Q: The surface this binder covers is a short helix, with neighbouring loops and strand, on a DUF952 domain-containing protein from Kitasatospora. The binder is a nanobody, numbered sequentially along its chain.

Target: MIYHLAPLDDWLHDPGRPYAAASLLTDGFIHCSADEQTVLAVANAFFAEAQGPLMALLIEESLVEPMVKWEAPDGEPPAGATPGILFPHVYGRLNRTAVVGLEKLERGPDGRWATLLPWS

Starting nanobody: QVQLVESGGGLVQAGGSLRLSCAASGYTDNIFVVGWYRQAPGKERELVAGILLDDGFTYYADSVKGRFTISRDNAKNTVYLQMNSLKPEDTAVYYCAAREKGKRSPDYWGQGTQVTVSS

In silico complex, binder last:
């Protein structure tokens, strides 16, 4: 299981087509994380000020059609990430059939992203 | 090997328009993304617009949204950047770049075309 952070509106955009993120054009791939600890670290490092629902896409790697490479972070990993972790990068649009669940990120009392809850 | 040739740059007054063209030649079958980058004197090169060649998903930098449009003709070997409502801050050398599938950075770059916007 690998995880991708997306605003809900981004996931819902153009649902008849494979999922695309701007990082495909800026970086060449869709950013993913290997575990929930790292997902929360990335959310707090890069999505701290995000407005609206922030989702984790639960992705079954064996169902992903584009190439997935497990690569070291560019520079330092976000604070709180699992030590020594590699990041799965999806080199292409993500087929929606590989997403097997959604979880909503919730903020704790201090305003930081603290937990993932099943979406329903 | 892929070669990219830009054209359409020039001098234009603020509020005016230009259309840049990027013609690709060579073995283009593995090209996944085409992007327009710009570099002003003393600044880092920045991506201003990009297009996925499989279905036309587009990206625009915030500084150009609503003013610039990236597009692709039916031949699939030419990508355009329509630049409207030009500002002096848009003055730069504009580069076309192409990225192969599975690459983290562009593999091929054009030589660039100068765009100068006078006030």
């Amino acid at each position: 299981m690998i995880y991708h952070l997306a605003p809900l509106d981004d996931w819902l955009h153009d649902p008849g087509r494979p999922y695309a993120a701007a990082s495909l054009l800026t970086d060449g791939f869709i950013h993913c994380s290997a575990d929930e600890q790292t997902v929360l670290a990335v959310a707090n490092a890069f999505f701290a000020e995000a407005q609206g629902p922030l989702m984790a896409l639960l992705i079954e790697e064996s169902l992903v059609e584009p190439m997935v490479k497990w690569e070291a972070p560019d520079g330092e990993p976000p604070a709180g990430a699992t030590p020594g972790i590699l990041f799965p990068h999806v080199y292409g649009r993500l087929n929606r059939t590989a997403v097997v669940g959604l979880e909503k990120l919730e903020r704790g009392p201090d305003g930081r992203w603290a937990t993932l809850l099943p979406w329903s | 090997q892929v070669q990219l040739v830009e054209s359409g740059g020039g001098l234009v007054q603020a509020g005016g328009s230009l259309r840049l063209s990027c013609a690709a030649s060579g073995y283009t079958d593995n090209i996944f993304v085409v992007g327009w980058y710009r570099q002003a004197p003393g600044k880092e090169r920045e991506l201003v617009a990009g297009i996925l060649l499989d279905d036309g998903f587009t990206y625009y930098a915030d500084s150009v949204k609503g003013r610039f449009t990236i597009s692709r003709d039916n031949a699939k070997n030419t990508v355009y950047l329509q630049m409207n409502s030009l500002k002096p801050e848009d003055t730069a050398v504009y580069y076309c770049a192409a990225r192969e599938k599975g690459k983290r950075s562009p593999d091929y770059w054009g030589q660039g075309t100068q765009v100068t916007v006078s006030s």

What kind of evidence is there?

A: All structures and effects on binding are computed, and none has been tested experimentally. Each variant is compared with the working design, the best so far.

Q: In the binder's CDR3, Arg99 hydrogen-bonds to the backbone of target Leu24 and rests on Gly28, while Gly102's backbone bonds to target Lys69. Would Arg99Tyr+Gly102Trp be preferred over the starting design?

A: No, the starting design is predicted to bind far better. The variant finds no reliable pose. Two bulky rings may crowd the loop, but neither can be blamed individually.

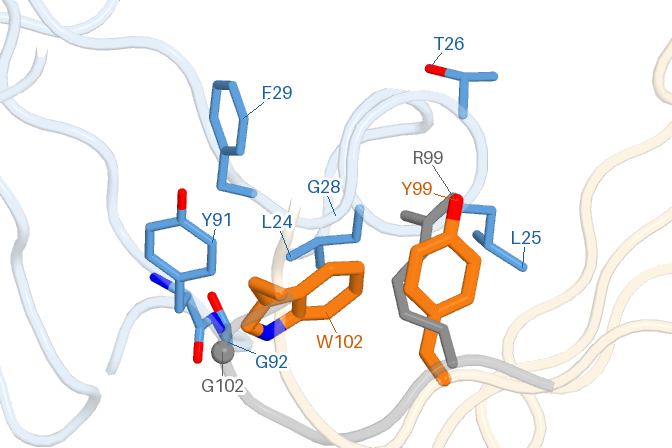
Arg99Tyr+Gly102Trp overlaid on the earlier pose near target Leu24, Gly28 and Tyr91, with old side chains gray, new ones orange and target residues blue. Each close-up shows one of several predicted models, with close polar atoms joined by dashes; the discussion ignores those that don't recur across predictions.

Q: Binder Arg104 lies against target Phe29 and Tyr91 and forms salt bridges with Glu71 and Asp74. What does Arg99Glu+Arg104Tyr do to affinity?

A: It lowers predicted affinity sharply, leaving no dependable pose. Removing two positive charges and adding a negative one probably suits this acidic patch poorly.

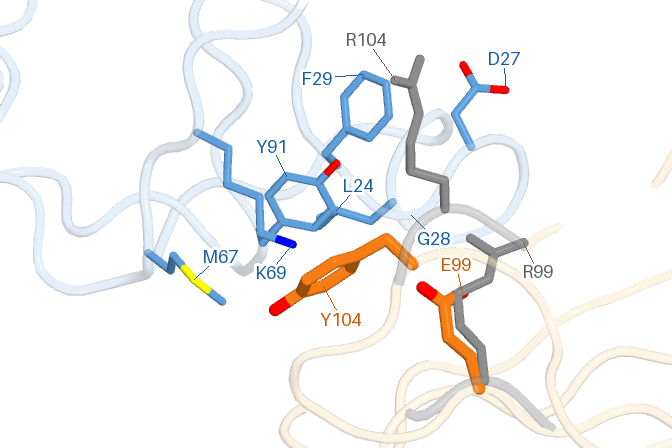
Arg99Glu+Arg104Tyr overlaid on the earlier pose near target Asp27, Phe29 and Tyr91.

Q: Leu52, in CDR2, touches target Leu24, Leu25 and Arg93. Should Leu52Ile+Arg104Tyr go into affinity maturation?

A: No, it seems to undermine modelled binding badly, and placement is uncertain. Tyrosine cannot form Arg104's salt bridges, though isoleucine's different branching could also matter.

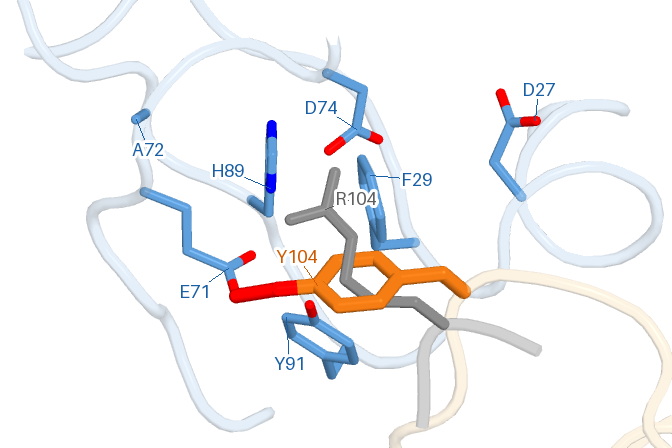
Arg104Tyr beside target Phe29, Glu71, Asp74 and Tyr91.

Q: Binder Asp54 grazes target Arg93, and Lys103 brushes Asp27, Gly28 and Tyr91. Weaker or stronger with Asp54Trp+Lys103Leu?

A: Much weaker, by prediction, with no trustworthy pose. Such light contacts hardly explain this, although losing an acid near Arg93 may contribute.

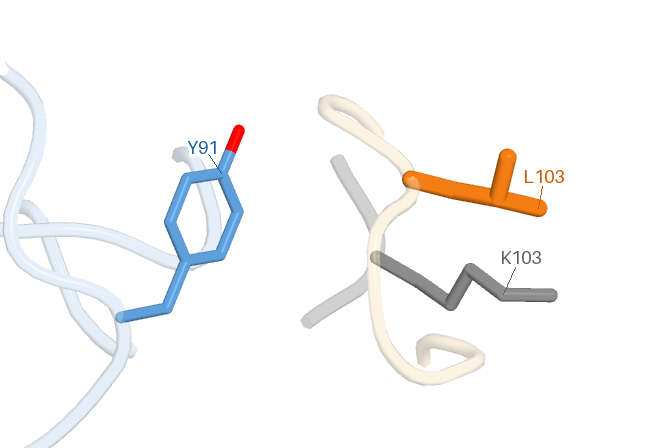
Lys103Leu beside target Tyr91.

Q: Assess whether Arg99Leu alone, at the residue bonded to target Leu24's backbone, damages binding.

A: It does; predicted binding suffers. Leucine still meets Gly28 but loses the hydrogen bond, and binder Asp55, Phe57 and Tyr59 each lose a packing contact. Arginine's long, hydrogen-donating side chain probably helps seat the nanobody.

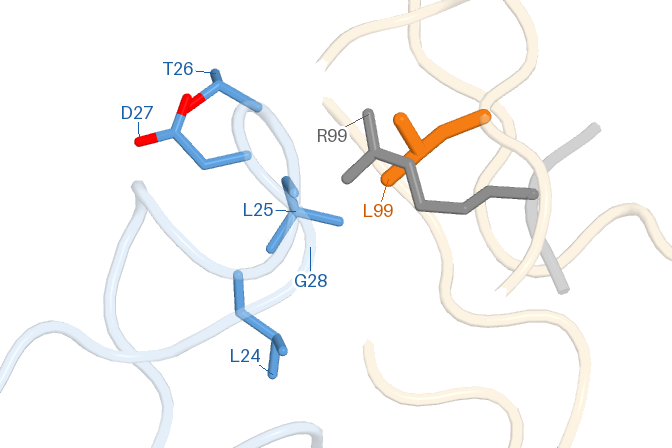
Arg99Leu beside target Leu24, Leu25 and Gly28.

Q: Phe57, in CDR2, covers target Ala20, Ala21 and Leu25. Would Phe57Val+Lys103Phe be preferred?

A: No, the working design is expected to bind far better, and the variant has no convincing pose. Valine may be too short to cover that patch, but the mutations' effects cannot be separated.

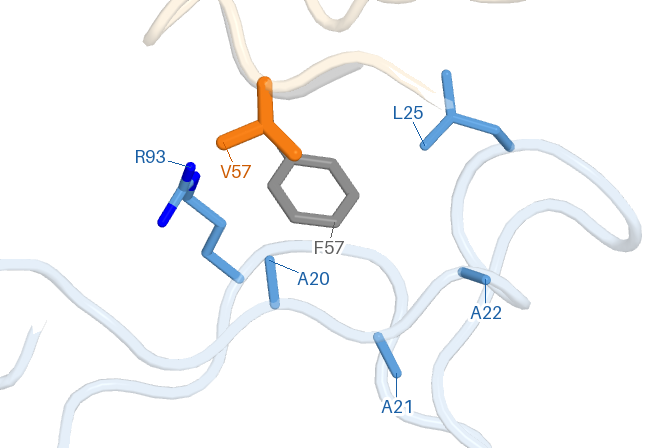
Phe57Val overlaid on the earlier pose near target Ala20, Ala21 and Leu25.

Q: What does Asp54Glu+Phe57Arg, changing the acid near target Arg93 and the ring over Ala20, do to affinity?

A: It raises predicted affinity, and both mutations enter the working design. Glu54 packs against Arg93 and forms a salt bridge, presumably thanks to its extra carbon. Arg57 touches target Arg17 and Ala20 and hydrogen-bonds to Pro18's backbone, while binder Tyr59 loses Ala22. The binder's nearby acids may offset the repulsion Arg57 faces from Arg17 and Arg93. The credit belongs to the pair.

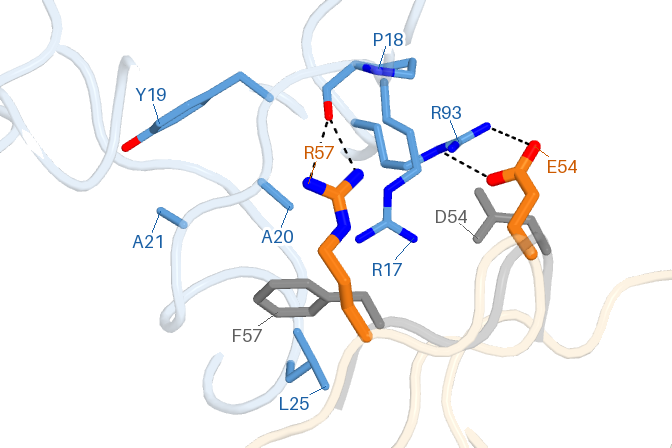
Asp54Glu+Phe57Arg beside target Arg17, Pro18, Ala20 and Arg93.

Q: Binder Leu52 now leans on target Arg93, and Gly102 still bonds to Lys69. Should Leu52Arg+Gly102Tyr go forward?

A: No, modelled binding falls steeply and no pose is reliable. Another positive charge beside Arg93 could be repelled, and tyrosine may not fit where glycine sits.

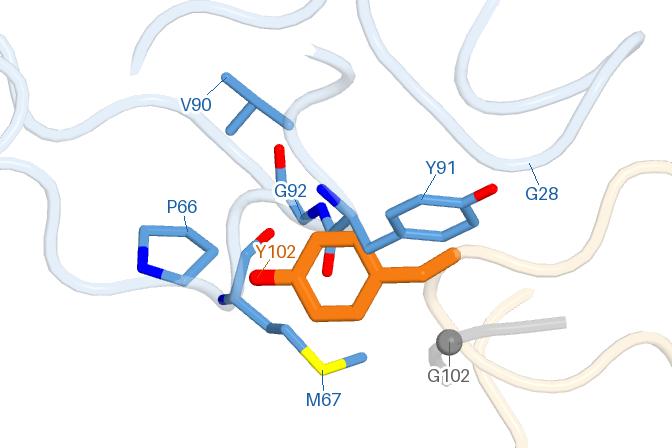
Gly102Tyr overlaid on the earlier pose near target Gly28, Met67 and Tyr91.

Q: Binder Asp55 forms salt bridges with target Arg17 and Arg93, and Arg99 now bonds to Thr26's backbone. Weaker or stronger with Asp55Tyr+Arg99Lys?

A: Far weaker in the prediction, without a settled pose. Tyrosine removes a counter-charge for the arginine cluster, and lysine has less reach than arginine; either could matter.

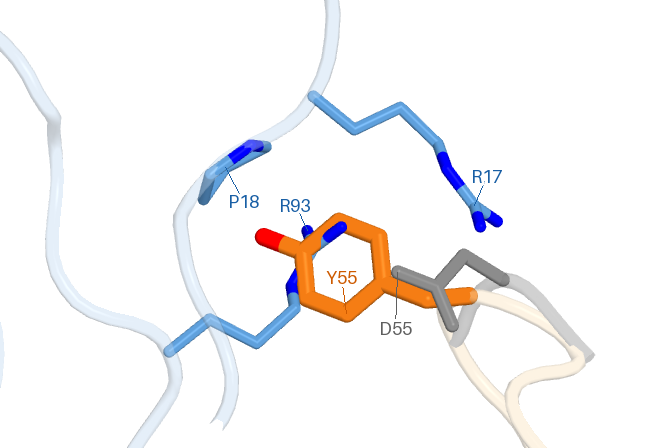
Asp55Tyr overlaid on the earlier pose near target Arg17, Pro18 and Arg93.

Q: Assess whether Leu52Ile+Arg104Leu, at the binder's contacts with target Arg93 and the Glu71 and Asp74 pair, damages binding.

A: It does, heavily, by prediction, and placement is again uncertain. Leucine could cover Phe29 and Tyr91 but offers the acids no charge. Isoleucine's share remains unknown.

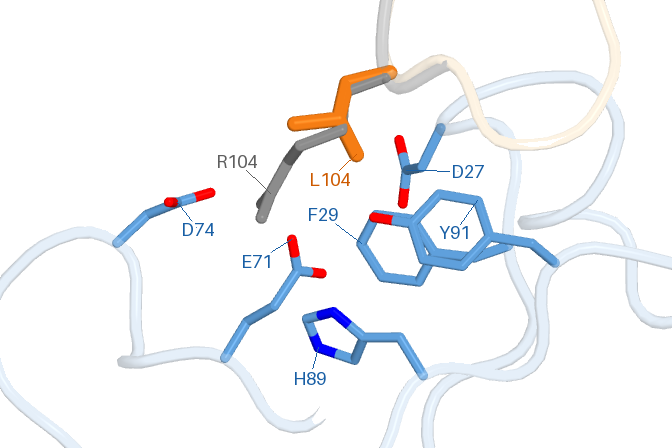
Arg104Leu overlaid on the earlier pose near target Phe29, Glu71, Asp74 and Tyr91.

Q: Would Leu52Phe alone, at that same contact with target Arg93, be preferred?

A: No, the working design is predicted to bind far better. One mutation is enough to lose a credible pose, suggesting that this site needs leucine's shape as well as its hydrophobicity.

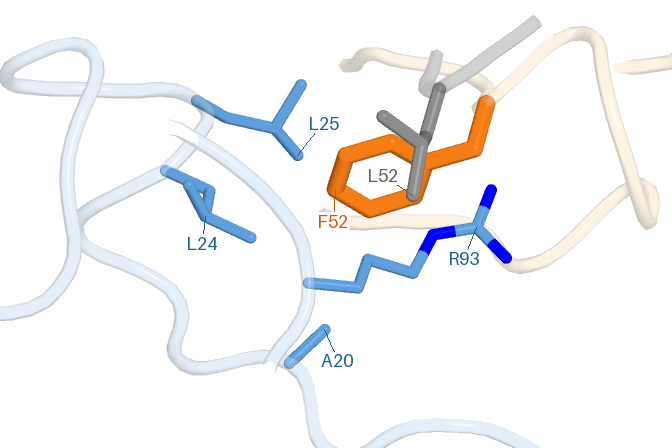
Leu52Phe beside target Leu24, Leu25 and Arg93.

Q: Phe32, in CDR1, sits against target Leu24 and Gly92. What does Phe32Leu do to affinity?

A: It raises computed affinity and is carried forward. Leu32 keeps Leu24 and trades Gly92 for Gly28. Binder Tyr59 regains Ala22 and Arg99 packs against Asp27, while Asp55 and Arg57 lose packing with Arg17 and Ala20, respectively. The smaller side chain may let the binder settle better against the helix.

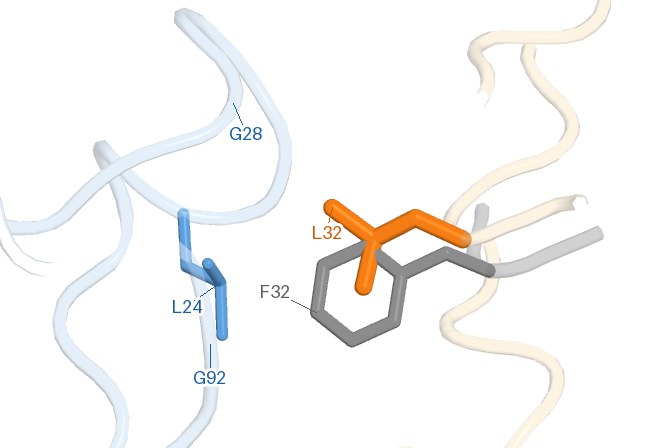
Phe32Leu beside target Leu24, Gly28 and Gly92.

Q: With binder Leu32 on target Leu24 and Gly28, and Arg57 bonded to Pro18, should Leu32Phe+Arg57Tyr go into maturation?

A: No, it seems to weaken predicted binding greatly. Phe32 touches only Gly92, and Tyr57 covers Ala20, Ala21, Leu25 and Arg93 without the Pro18 bond. Binder Arg104 gains a bond to Ala72's backbone, but the Glu54–Arg93 and Arg104–Glu71 salt bridges disappear. The added packing apparently cannot repay those losses.

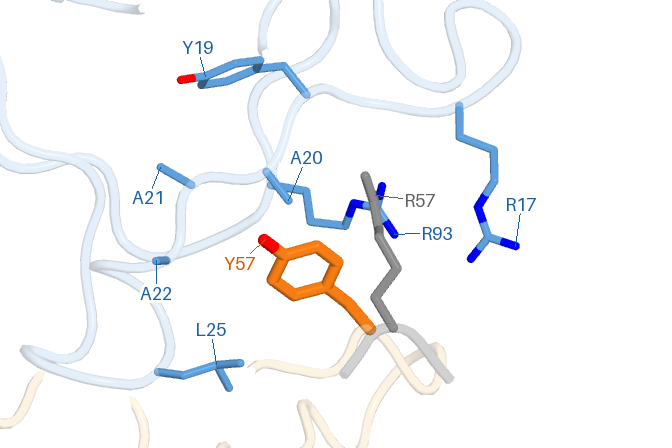
Arg57Tyr beside target Ala20, Ala21, Leu25 and Arg93.

Q: Val33, in CDR1, contacts target Leu25, and Arg104 pairs with Glu71 and Asp74. Weaker or stronger with Val33Ser+Arg104Lys?

A: Stronger, as modelled, so both join the working design. Ser33 only skims Leu25. Lys104 keeps Phe29, Tyr91 and the Glu71 salt bridge but loses Asp74, and binder Arg99 shifts its backbone bond from Asp27 to Leu25. Unlike tyrosine or leucine, lysine preserves the charge, though these contacts explain neither the gain nor which mutation supplies it.

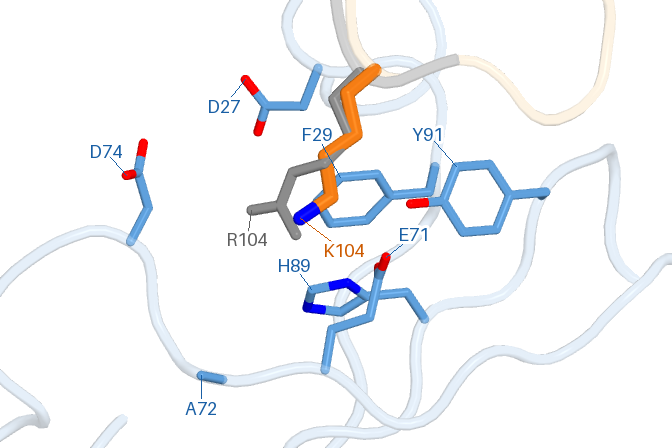
Arg104Lys beside target Phe29, Glu71, Asp74 and Tyr91.

Q: Ser105, in CDR3, makes no lasting contact with the target. Assess whether Ser105Glu damages binding.

A: It doesn't; predicted binding is stable, and the working design keeps serine. Glutamate finds no steady partner either, which probably explains the indifference.

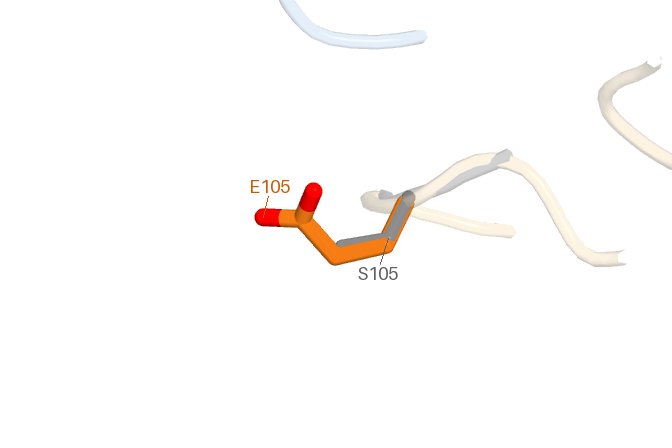
Ser105Glu, with no target residue close enough to draw.

Q: Binder Arg57 bonds to target Pro18 and touches Ala20, while Thr58 grazes Leu25. Would Arg57Ile+Thr58Phe be preferred?

A: No, the working design is expected to bind far better. Ile57 meets Ala20 and Ala22 but cannot make the Pro18 bond, and Phe58 has no steady contact. Binder Glu54 trades its Arg93 salt bridge for a backbone bond with Arg17, Gly102 loses Lys69, and Lys101 approaches the like-charged Arg93. The binder seems to shift into a poorer register.

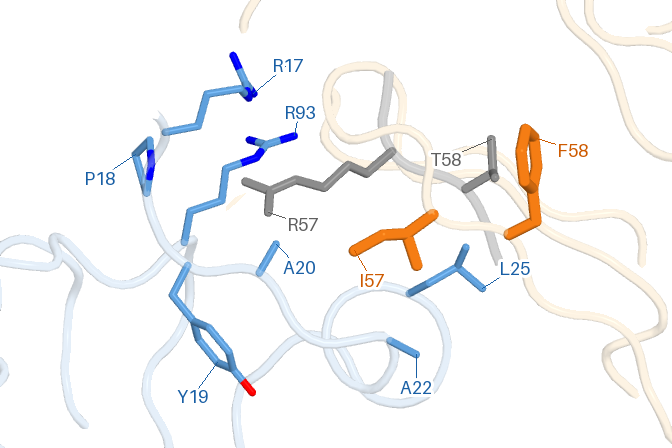
Arg57Ile+Thr58Phe beside target Pro18, Ala20, Ala22 and Leu25.

Q: Binder Lys103 still only brushes target Asp27, Gly28 and Tyr91. What does Lys103Leu alone do to affinity?

A: Nothing meaningful; predicted affinity holds steady, and lysine stays. Leucine makes the same faint contacts. This points to Asp54Trp as the likelier problem in their earlier pairing, although the background has changed.

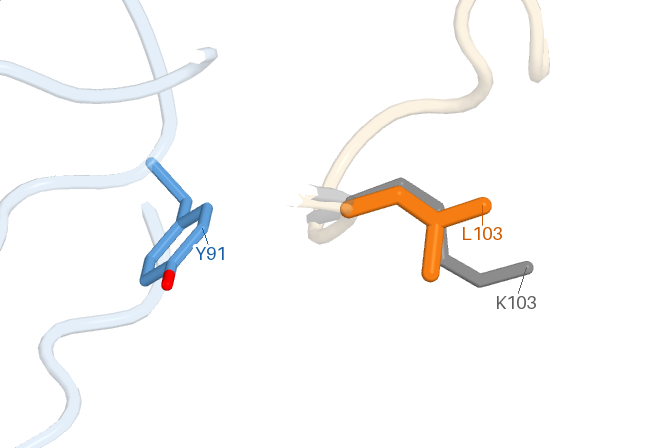
Lys103Leu beside target Tyr91.

Q: Which design is best overall?

A: The one carrying Phe32Leu+Val33Ser+Asp54Glu+Phe57Arg+Arg104Lys. It is predicted to bind far better than the start, with a confidently modelled interface.

Final nanobody: QVQLVESGGGLVQAGGSLRLSCAASGYTDNILSVGWYRQAPGKERELVAGILLEDGRTYYADSVKGRFTISRDNAKNTVYLQMNSLKPEDTAVYYCAAREKGKKSPDYWGQGTQVTVSS

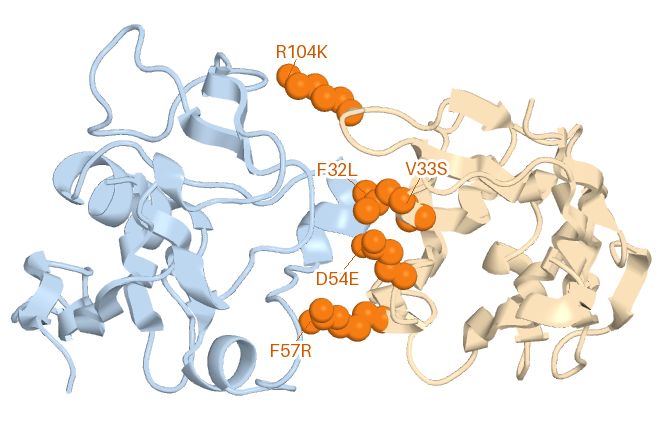
The final complex, with the target pale blue, the binder pale orange and side chains that differ from the start as orange spheres.

Q: What does this target want from a binder?

A: The predictions favor hydrophobic cover for the target helix, flanked by matched charges. Binder Leu32 and Leu52 suit the area around Leu24 and Leu25, while Tyr59 and framework Leu47 cover Thr26. On one flank, acids at binder positions 54 and 55 pair with target Arg93, and Arg57 reaches Pro18's backbone. On the other, position 104 seems to need a long, positive side chain that crosses Phe29 and Tyr91 to Glu71. Arg99 and Gly102 supply hydrogen bonds to the target's helix backbone and Lys69.

A small serine is accommodated at binder position 33, and 103 and 105 tolerate the single changes tried. The predictions argue against phenylalanine at 32 or 52 and leucine at 99 and, less certainly because the mutations came in pairs, against bulk at 102 or trading the charged residues at 54, 55, 57 and 104 for hydrophobic ones.